The target was a CMP/dCMP-type deaminase domain-containing protein from unclassified Caudoviricetes.

Target sequence: MTPTQLCRYAATGSRDPSTKVGAVVTNADGLIVGGGFNDFPPGIPDHWWEDRELKYRGVVHAEANAILEAGRFHCLGGTIYVSAHPCRDCAKLIVASGLKKVVCPSGPWRDDPAIIATVNDAAELLQLCGIEMEEIGE

Starting nanobody sequence: QVQLQESGGGLVQAGGSLRLSCAASAALSSFSAVGWYRQAPGKERAAAAAAFGGGATIAADSVKGRFTISRDNAKNTVYLQMNSLKPEDTAVYYCAAADRYDPNKSYWGQGTQVTVSS

Modelled complex:
């Protein structure tokens, strides 16, 4: 099982009824040092999953959860594998964490102007900051 | 220097179970992550399961519901419980750990053979 396959499996843990995303962080030696999926932090009620506005207020993206699990120190020089293209905010975290490479599917996960915009912003930021991006097929 | 030693491999019939052990020469709290990796003949080494310092775990899709990683901090030991084994699970299984404080230090065991007969 490659790290790409692992992040797809991690996505199955998500309780999001519409979009399930998983992420895995490896260090420079290829060891898995972090992993996660889009989820609420502890204390958010389950009924928030059923209201789009509340869901978006509470959900932490898979990339963020995986980076938090690895810790910034173990992200230095590493790679993050994501089952969907990162959004703008997750691209900021990827850069700030010291990761050097992102592996993810190409393009937006939905044909929606807001999603297209955040995906384009993310790709621009990653390129500007010298983060290698490897886009893969489904 | 930290050493990891695997044990518990062997020959088992399909549908059977094995429990692999990884004994560490240091406290498990000295690692940010400990995981199990496997390499089948003619294939690249691939992750099977990992456990993190915060208690979260992840396992590969091909082993969903069949493999469980756990730890015993008092014995400095990490386990891989493998149930409902299939011939495609046949591989050398390695324990590996990332040092908590040095991101450039990784520790690897020597491996234990798991063979699943049909």
């Amino acid at each position: 099982m490659t790290p790409t396959q692992l992040c797809r499996y991690a996505a199955t843990g998500s309780r999001d009824p519409s979009t399930k995303v998983g992420a895995v962080v490896t260090n420079a030696d290829g060891l898995i040092v972090g992993g996660g999926f889009n989820d609420f932090p502890p204390g958010i009620p389950d009924h928030w999953w059923e209201d789009r506005e509340l869901k978006y207020r509470g959900v932490v993206h898979a990339e963020a959860n995986a980076i938090l699990e690895a810790g910034r120190f173990h992200c230095l020089g590493g790679t993050i594998y994501v089952s969907a293209h990162p959004c703008r905010d997750c691209a900021k975290l990827i850069v700030a964490s010291g990761l050097k490479k992102v592996v993810c599917p190409s393009g937006p996960w939905r044909d929606d102007p807001a999603i297209i915009a955040t995906v384009n912003d993310a790709a621009e930021l990653l390129q500007l900051c010298g983060i290698e991006m490897e886009e893969i097929g489904e | 220097q930290v050493q990891l030693q695997e044990s518990g491999g062997g020959l088992v019939q399909a549908g059977g179970s094995l429990r692999l052990s990884c004994a560490a020469s240091a406290a498990l709290s000295s690692f940010s992550a400990v995981g199990w990796y496997r390499q089948a003949p003619g294939k690249e080494r691939a992750a099977a399961a990992a456990a993190f310092g915060g208690g979260a775990t992840i396992a590969a899709d091909s082993v969903k519901g069949r493999f469980t990683i756990s730890r015993d901090n008092a014995k400095n030991t990490v386990y891989l419980q493998m149930n409902s084994l299939k011939p495609e699970d046949t591989a050398v299984y390695y324990c590996a750990a990332a040092d908590r404080y040095d991101p450039n230090k990784s520790y690897w065991g020597q491996g234990t053979q798991v063979t699943v007969s049909s």

All structures and binding changes described here were computed rather than measured.

## Arg100 to Thr

Arg100, in the binder's CDR3, hydrogen-bonded through its backbone to target His74. With Thr in its place, predicted affinity came out even with the starting design, which remained the current lead. Thr100 kept the bond, which did not involve the side chain.

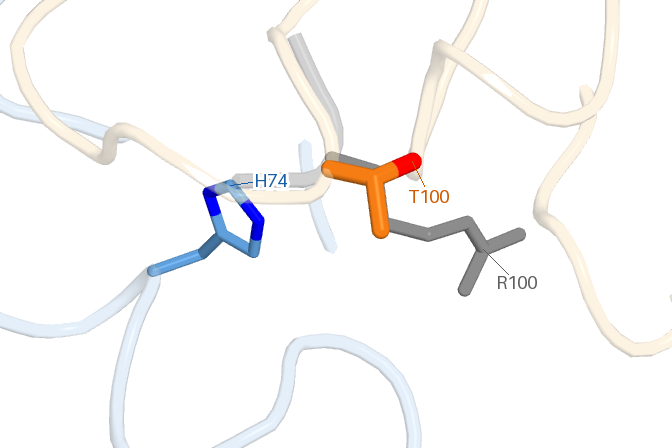
Arg100 to Thr near target His74, with the old side chain gray, the new one orange and the target residue blue. Here and below, any dashes link polar atoms that lie close in one sampled model; a bond that most other predictions lack is treated as absent in the text.

## Arg100 to Leu

The next variant put Leu at the same position beside target His74. Modelled binding was on par with the current lead. The backbone bond survived again, suggesting that the positive charge of Arg contributed little.

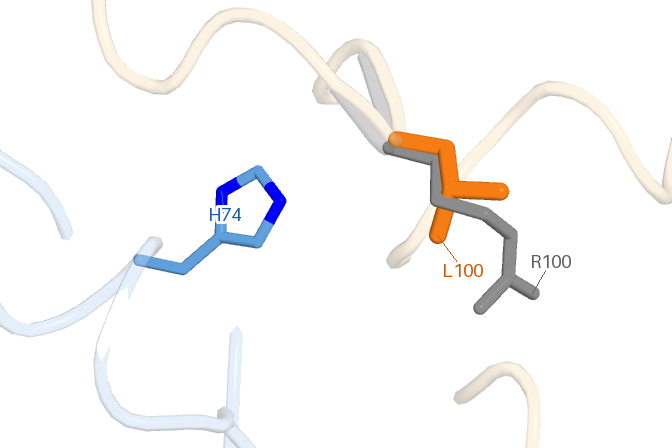
Arg100 to Leu near target His74.

## Tyr101 to Ile

Tyr101 in CDR3 only grazed target Phe73 and His74. Changing it to Ile was predicted to be affinity-neutral. Ile101 made no consistent contact with the target, so the ring had probably added little.

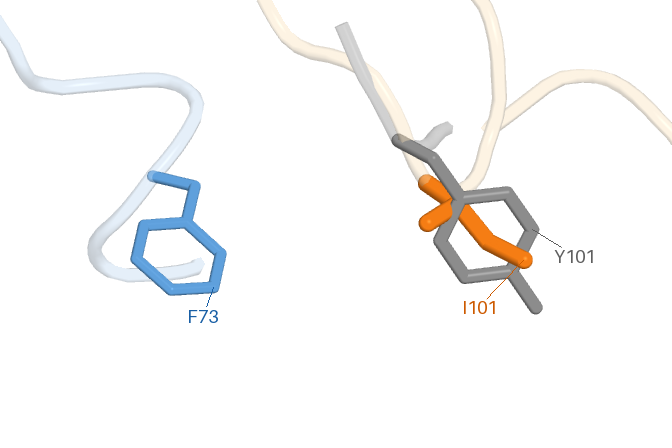
Tyr101 to Ile, shown with target Phe73.

## Ser106 to Ala

Ser106 in CDR3 hydrogen-bonded to target Asn27 and Asp29 and lay against Asp29 and Leu31. Substituting Ala was predicted to disfavor complex formation. The variant could not be placed reliably on the target, but losing the hydrogen-bonding hydroxyl was a plausible cause.

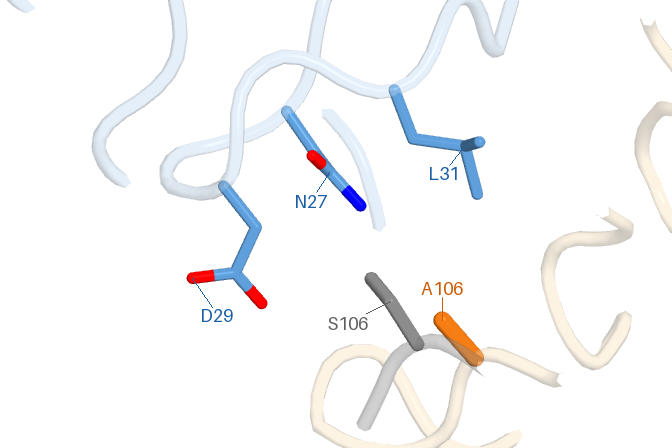
Ser106 to Ala, with target Asn27, Asp29 and Leu31.

## Ser106 to Asp

The same serine, partner to target Asn27 and Asp29, next became Asp. This variant showed essentially unchanged computed binding. Asp106 kept the Asn27 bond and the Leu31 contact but put a negative charge near Asp29, and binder Ser32 lost its bond to target His74. Keeping a partner for Asn27 may explain why Asp was tolerated where Ala was not.

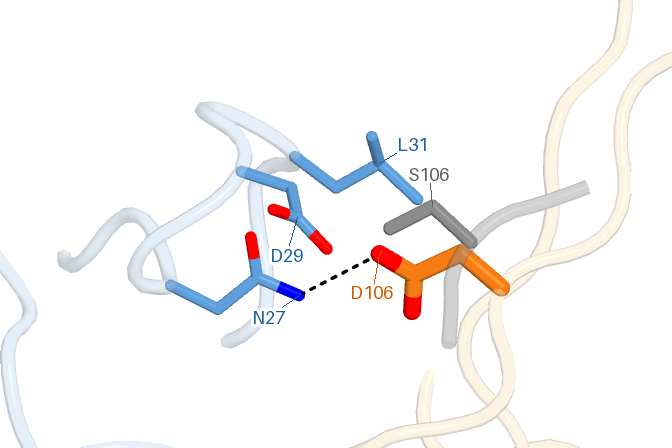
Ser106 to Asp, with target Asn27, Asp29 and Leu31.

## Ala33 to Leu

Ala33 in the binder's CDR1 rested against target Val33. The predicted outcome for Leu, relative to the current lead, was a large loss. No dependable binding arrangement emerged, possibly because a space suited to a methyl group could not hold a larger, branched side chain.

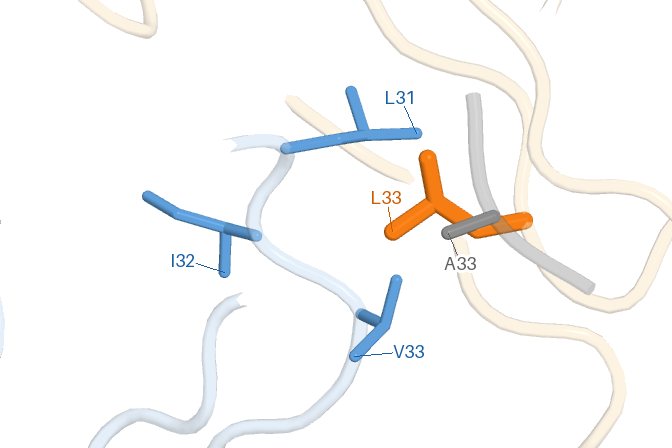
Ala33 to Leu, with target Leu31, Ile32 and Val33.

## Ser32 to Met and Ala97 to Trp

Ser32 in CDR1 touched and hydrogen-bonded to target His74, while Ala97 in CDR3 brushed target Leu31. With Met and Trp in their respective places, predicted affinity came out far behind the current lead. The modelled complex was uncertain. Either the missing hydroxyl or the added bulk could have been responsible.

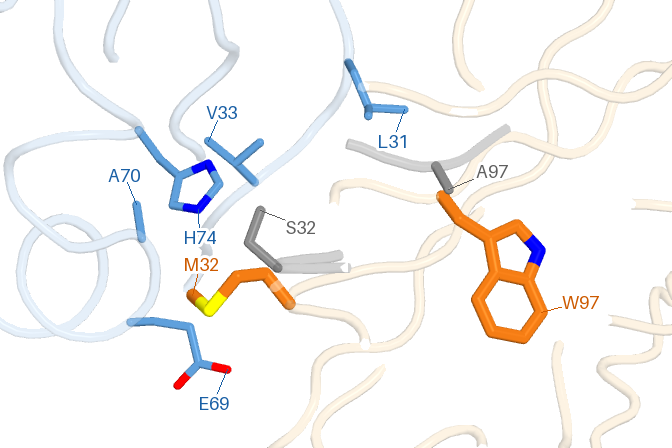
Ser32 to Met and Ala97 to Trp, with target Leu31, Val33, Glu69, Ala70 and His74.

## Ala98 to Val

Ala98 in CDR3 scarcely reached target Asn27, Leu31 and Val33. After substitution with Val, modelled binding was better, and this variant became the current lead.

Val98 packed against target Leu31 and Val33, its extra methyl groups probably filling a hydrophobic gap. Elsewhere, the backbone of binder Gly54 gained a hydrogen bond to target Glu69, and binder Ile58 and Pro103 gained contacts with target Val24 and His74, respectively. Binder Ala96 lost its packing against target Leu31, and Ser106 lost its bond and packing with target Asp29.

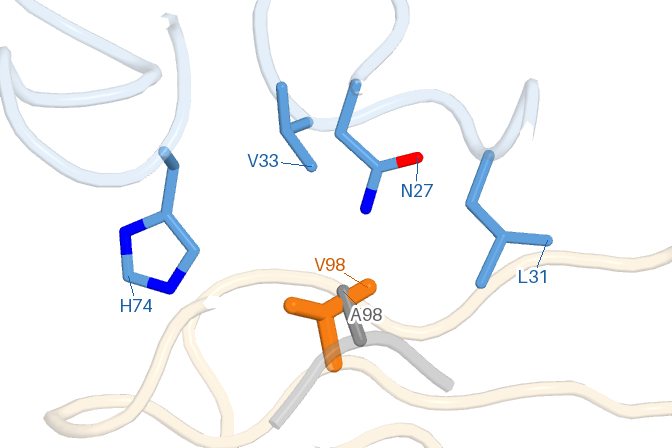
Ala98 to Val, with target Asn27, Leu31, Val33 and His74.

## Arg100 to Tyr

In the new lead, binder Arg100 only skimmed target His74. Replacing it with Tyr was an affinity-neutral change in the prediction and was not kept. Tyr100 restored the backbone bond to His74, but side-chain identity again seemed unimportant.

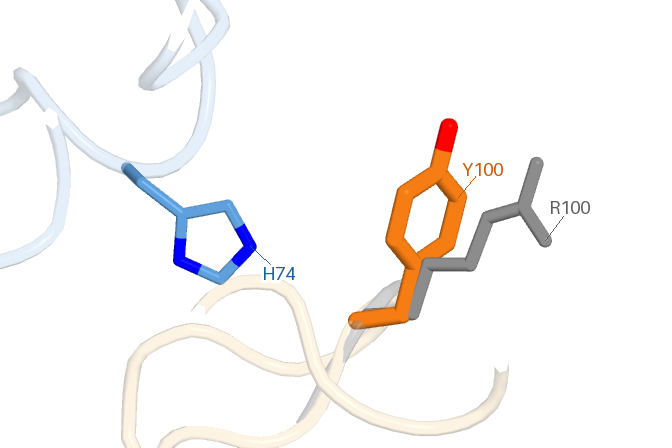
Arg100 to Tyr near target His74.

## Phe52 to His

Phe52 in CDR2 lay across target Ile32, the strand from Val33 to Gly35, and Glu69 on a helix. Changing it to His was predicted to strongly disfavor complex formation.

His52 hydrogen-bonded to target Glu69 and the Val33 backbone but no longer covered Ile32, Gly34 or Gly35. Other contacts shifted too: CDR3 gained bonds to target Asn27 and Ala28 and lost one to His74. Glycines leave a strand's surface open to a flat ring, and the new polar bonds apparently could not make up for that packing.

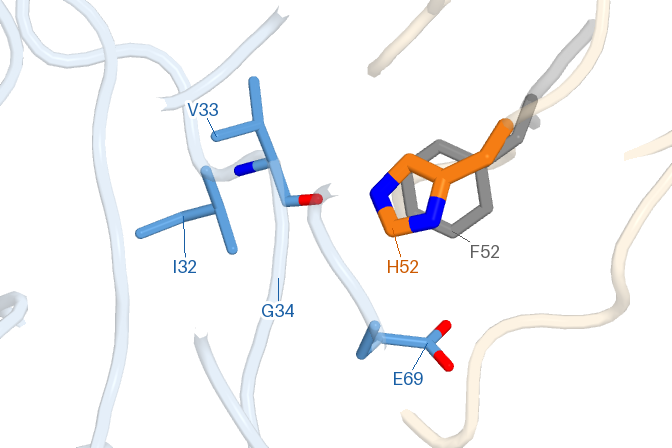
Phe52 to His, with target Ile32, Val33, Gly34 and Glu69 and the old binder laid onto the new pose.

## Ala33 to Phe and Ile58 to Arg

Binder Ala33, now only lightly touching target Ile32 and Val33, became Phe. Ile58 in CDR2, which sat against target Leu6 and Val24, became Arg. The variant showed greatly reduced predicted binding and had no reliable placement. Crowding at position 33 would fit the earlier Leu result, but a charge in a hydrophobic patch could equally have been the cause.

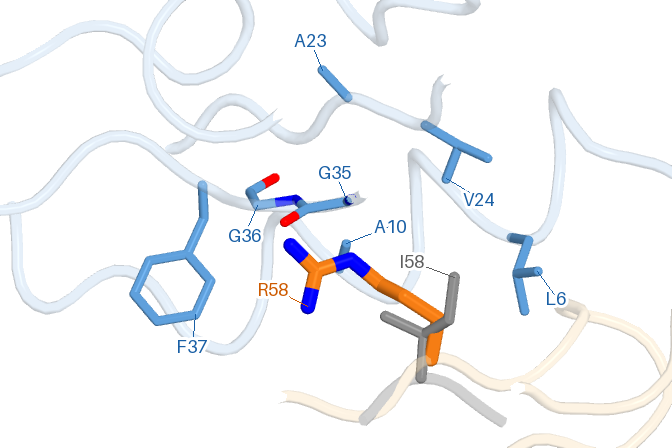
Ile58 to Arg, with the variant laid onto the earlier design's pose and target residues including Leu6, Ala10, Val24 and Phe37.

## Ala50 to Tyr and Phe52 to Tyr

Two CDR2 residues became Tyr: Ala50, which contacted target Ile32, and Phe52, which covered target Ile32 to Gly35 and Glu69. The computed outcome against the current lead was a large loss. The complex was too uncertain to assign contacts. A ring at position 50 or an added hydroxyl at 52 may have overfilled a close-fitting surface.

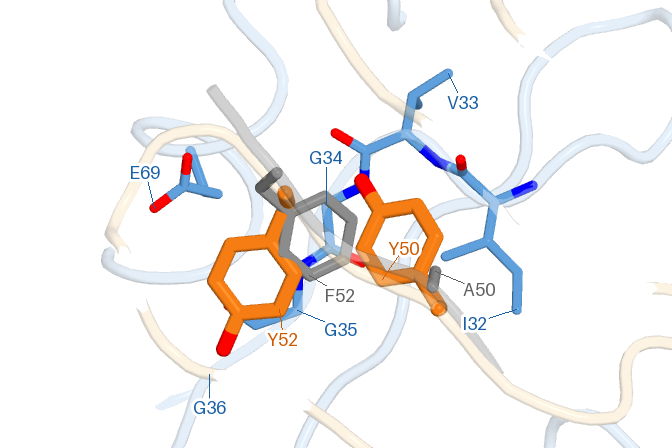
Ala50 to Tyr and Phe52 to Tyr, laid onto the earlier design's pose, with target Ile32 through Gly36 and Glu69.

## Gly53 to Arg and Ser106 to Asn

Gly53 in CDR2, in glancing contact with target Glu69, became Arg. Binder Ser106, by now only loosely touching target Asp29 and Leu31, became Asn. Predicted affinity came out ahead, and both substitutions joined Val98 in the current lead.

Asn106 hydrogen-bonded to target Asn27 and Asp29 and packed against Leu31, whereas Arg53 hardly engaged Glu69. Binder Ala96 regained target Leu31, and Gly54 lost its bond to target Glu69. The longer reach of the neutral amide offered a likely explanation, although neither substitution was tested alone.

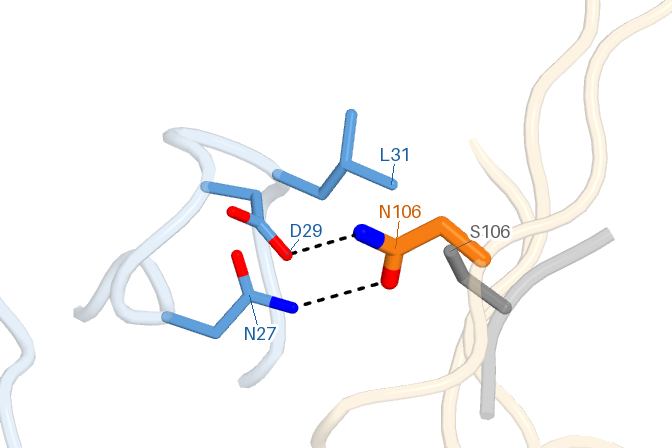
Ser106 to Asn, with target Asn27, Asp29 and Leu31.

## Ser32 to Asp and Tyr101 to Met

Binder Ser32, still bonded to target His74, became Asp, and binder Tyr101, which grazed that histidine, became Met. Modelled binding was far worse than that of the current lead.

Asp32 kept the bond and packing with His74, and Met101 brushed target Phe73. Binder Val98 replaced Pro103 against His74. These modest shifts did not explain so large a loss.

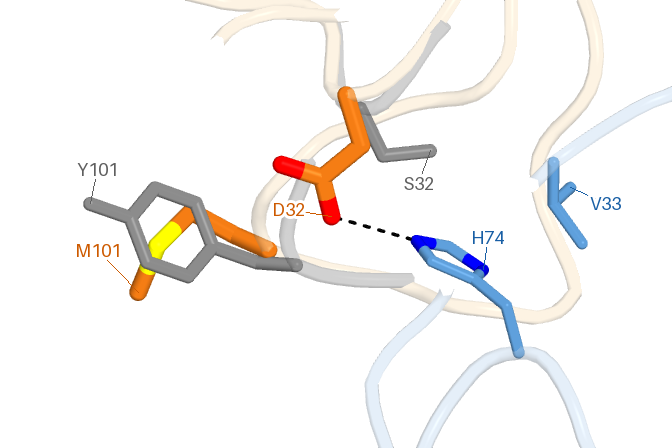
Ser32 to Asp and Tyr101 to Met, with target Val33 and His74.

## Ser32 to Gln

Binder Ser32, whose only partner was target His74, was next changed alone to Gln. This was predicted to enhance affinity, and the variant became the current lead.

Gln32 gave up the His74 hydrogen bond but bonded to the backbones of target Val33 and Glu69, while packing against Val33, Ala70 and His74. The backbones of binder Gly54 and Pro103 also gained bonds to target Glu69 and Asn27, respectively. The longer side chain probably helped by bridging the target's strand and helix.

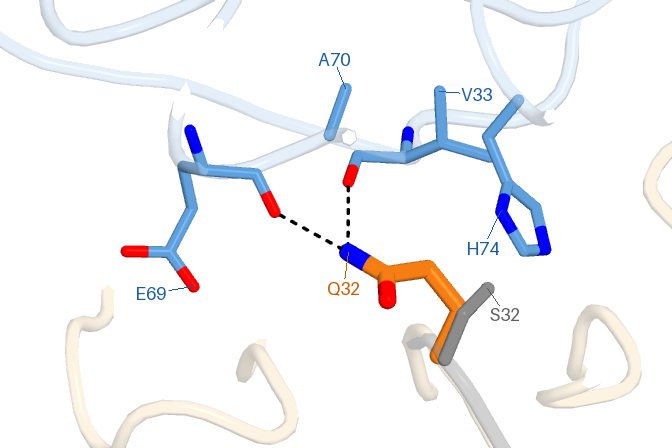
Ser32 to Gln, with target Val33, Glu69, Ala70 and His74.

## Val98 to Tyr and Asn106 to Phe

Binder Val98, seated against target Leu31 and Val33, became Tyr. Binder Asn106, bonded to target Asn27 and Asp29, became Phe. Together they were predicted to strongly disfavor complex formation, and no trustworthy structure resulted. Tyr may have been too large for the space, and the Phe side chain could not supply the amide's hydrogen bonds, but the two effects were not separated.

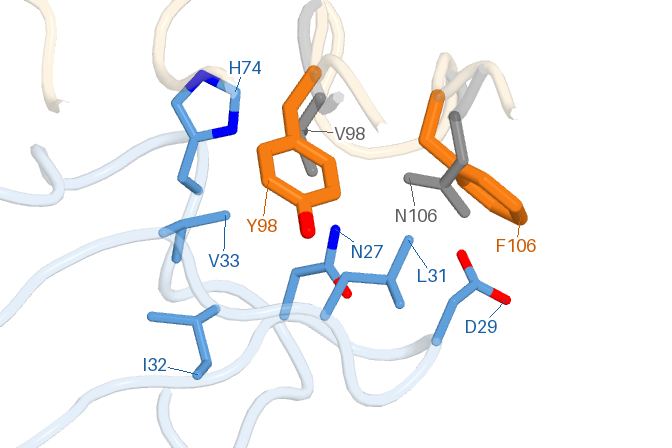
Val98 to Tyr and Asn106 to Phe, with target residues including Asn27, Asp29, Leu31 and Val33.

## Asn106 to Glu

Binder Asn106, which bonded to target Asn27 and Asp29 and touched Leu31, became Glu. The predicted outcome against the current lead was a loss.

Glu106 kept the Asn27 bond and Leu31 contact but lay against Asp29 without bonding to it. Backbone bonds from binder Ala47 to target Met1 and from binder Pro103 to target Asn27 also disappeared. Trading a hydrogen bond for like-charge repulsion probably contributed. Charge alone was an incomplete explanation, however, since the shorter Asp had matched Ser in the starting design.

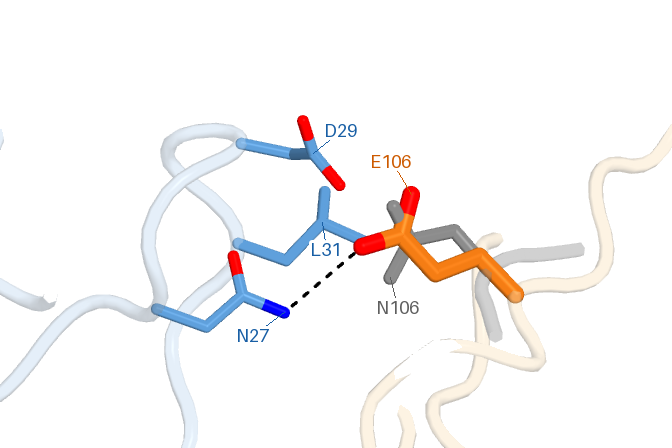
Asn106 to Glu, with target Asn27, Asp29 and Leu31.

## What the predictions favor

The best design combined Ser32 to Gln, Gly53 to Arg, Ala98 to Val and Ser106 to Asn, and its predicted binding was far better than that of the starting nanobody.

Final sequence: QVQLQESGGGLVQAGGSLRLSCAASAALSSFQAVGWYRQAPGKERAAAAAAFRGGATIAADSVKGRFTISRDNAKNTVYLQMNSLKPEDTAVYYCAAVDRYDPNKNYWGQGTQVTVSS

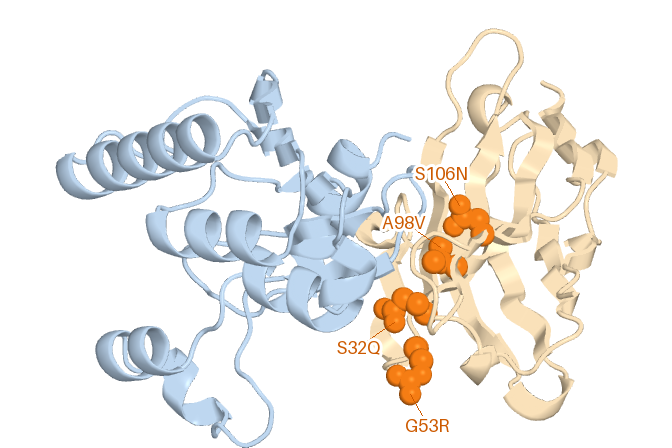
The final complex, with the target pale blue, the binder pale orange and the side chains that differ from the start as orange spheres.

The predictions favor a binder that closely covers the target from Leu31 to Gly35, with Phe at binder position 52 and a compact hydrophobic residue such as Val at 98. Binder Tyr37, Ala47, Ala50, Ile58, Ala96 and Trp108 completed this patch, though none was varied alone. At its edges, neutral amides are favored: Gln32 to reach the backbones of target Val33 and Glu69, and probably Asn106 to pair with target Asn27 and Asp29. Binder positions 100 and 101 tolerated every single substitution tried.

The predictions argue against His at binder position 52, bulk at 33, and Ala or Glu at 106. Paired substitutions also suggest caution, less firmly, with large rings at 50, 97, 98 and 106, Tyr at 52, Arg at 58, and Met or Asp at 32.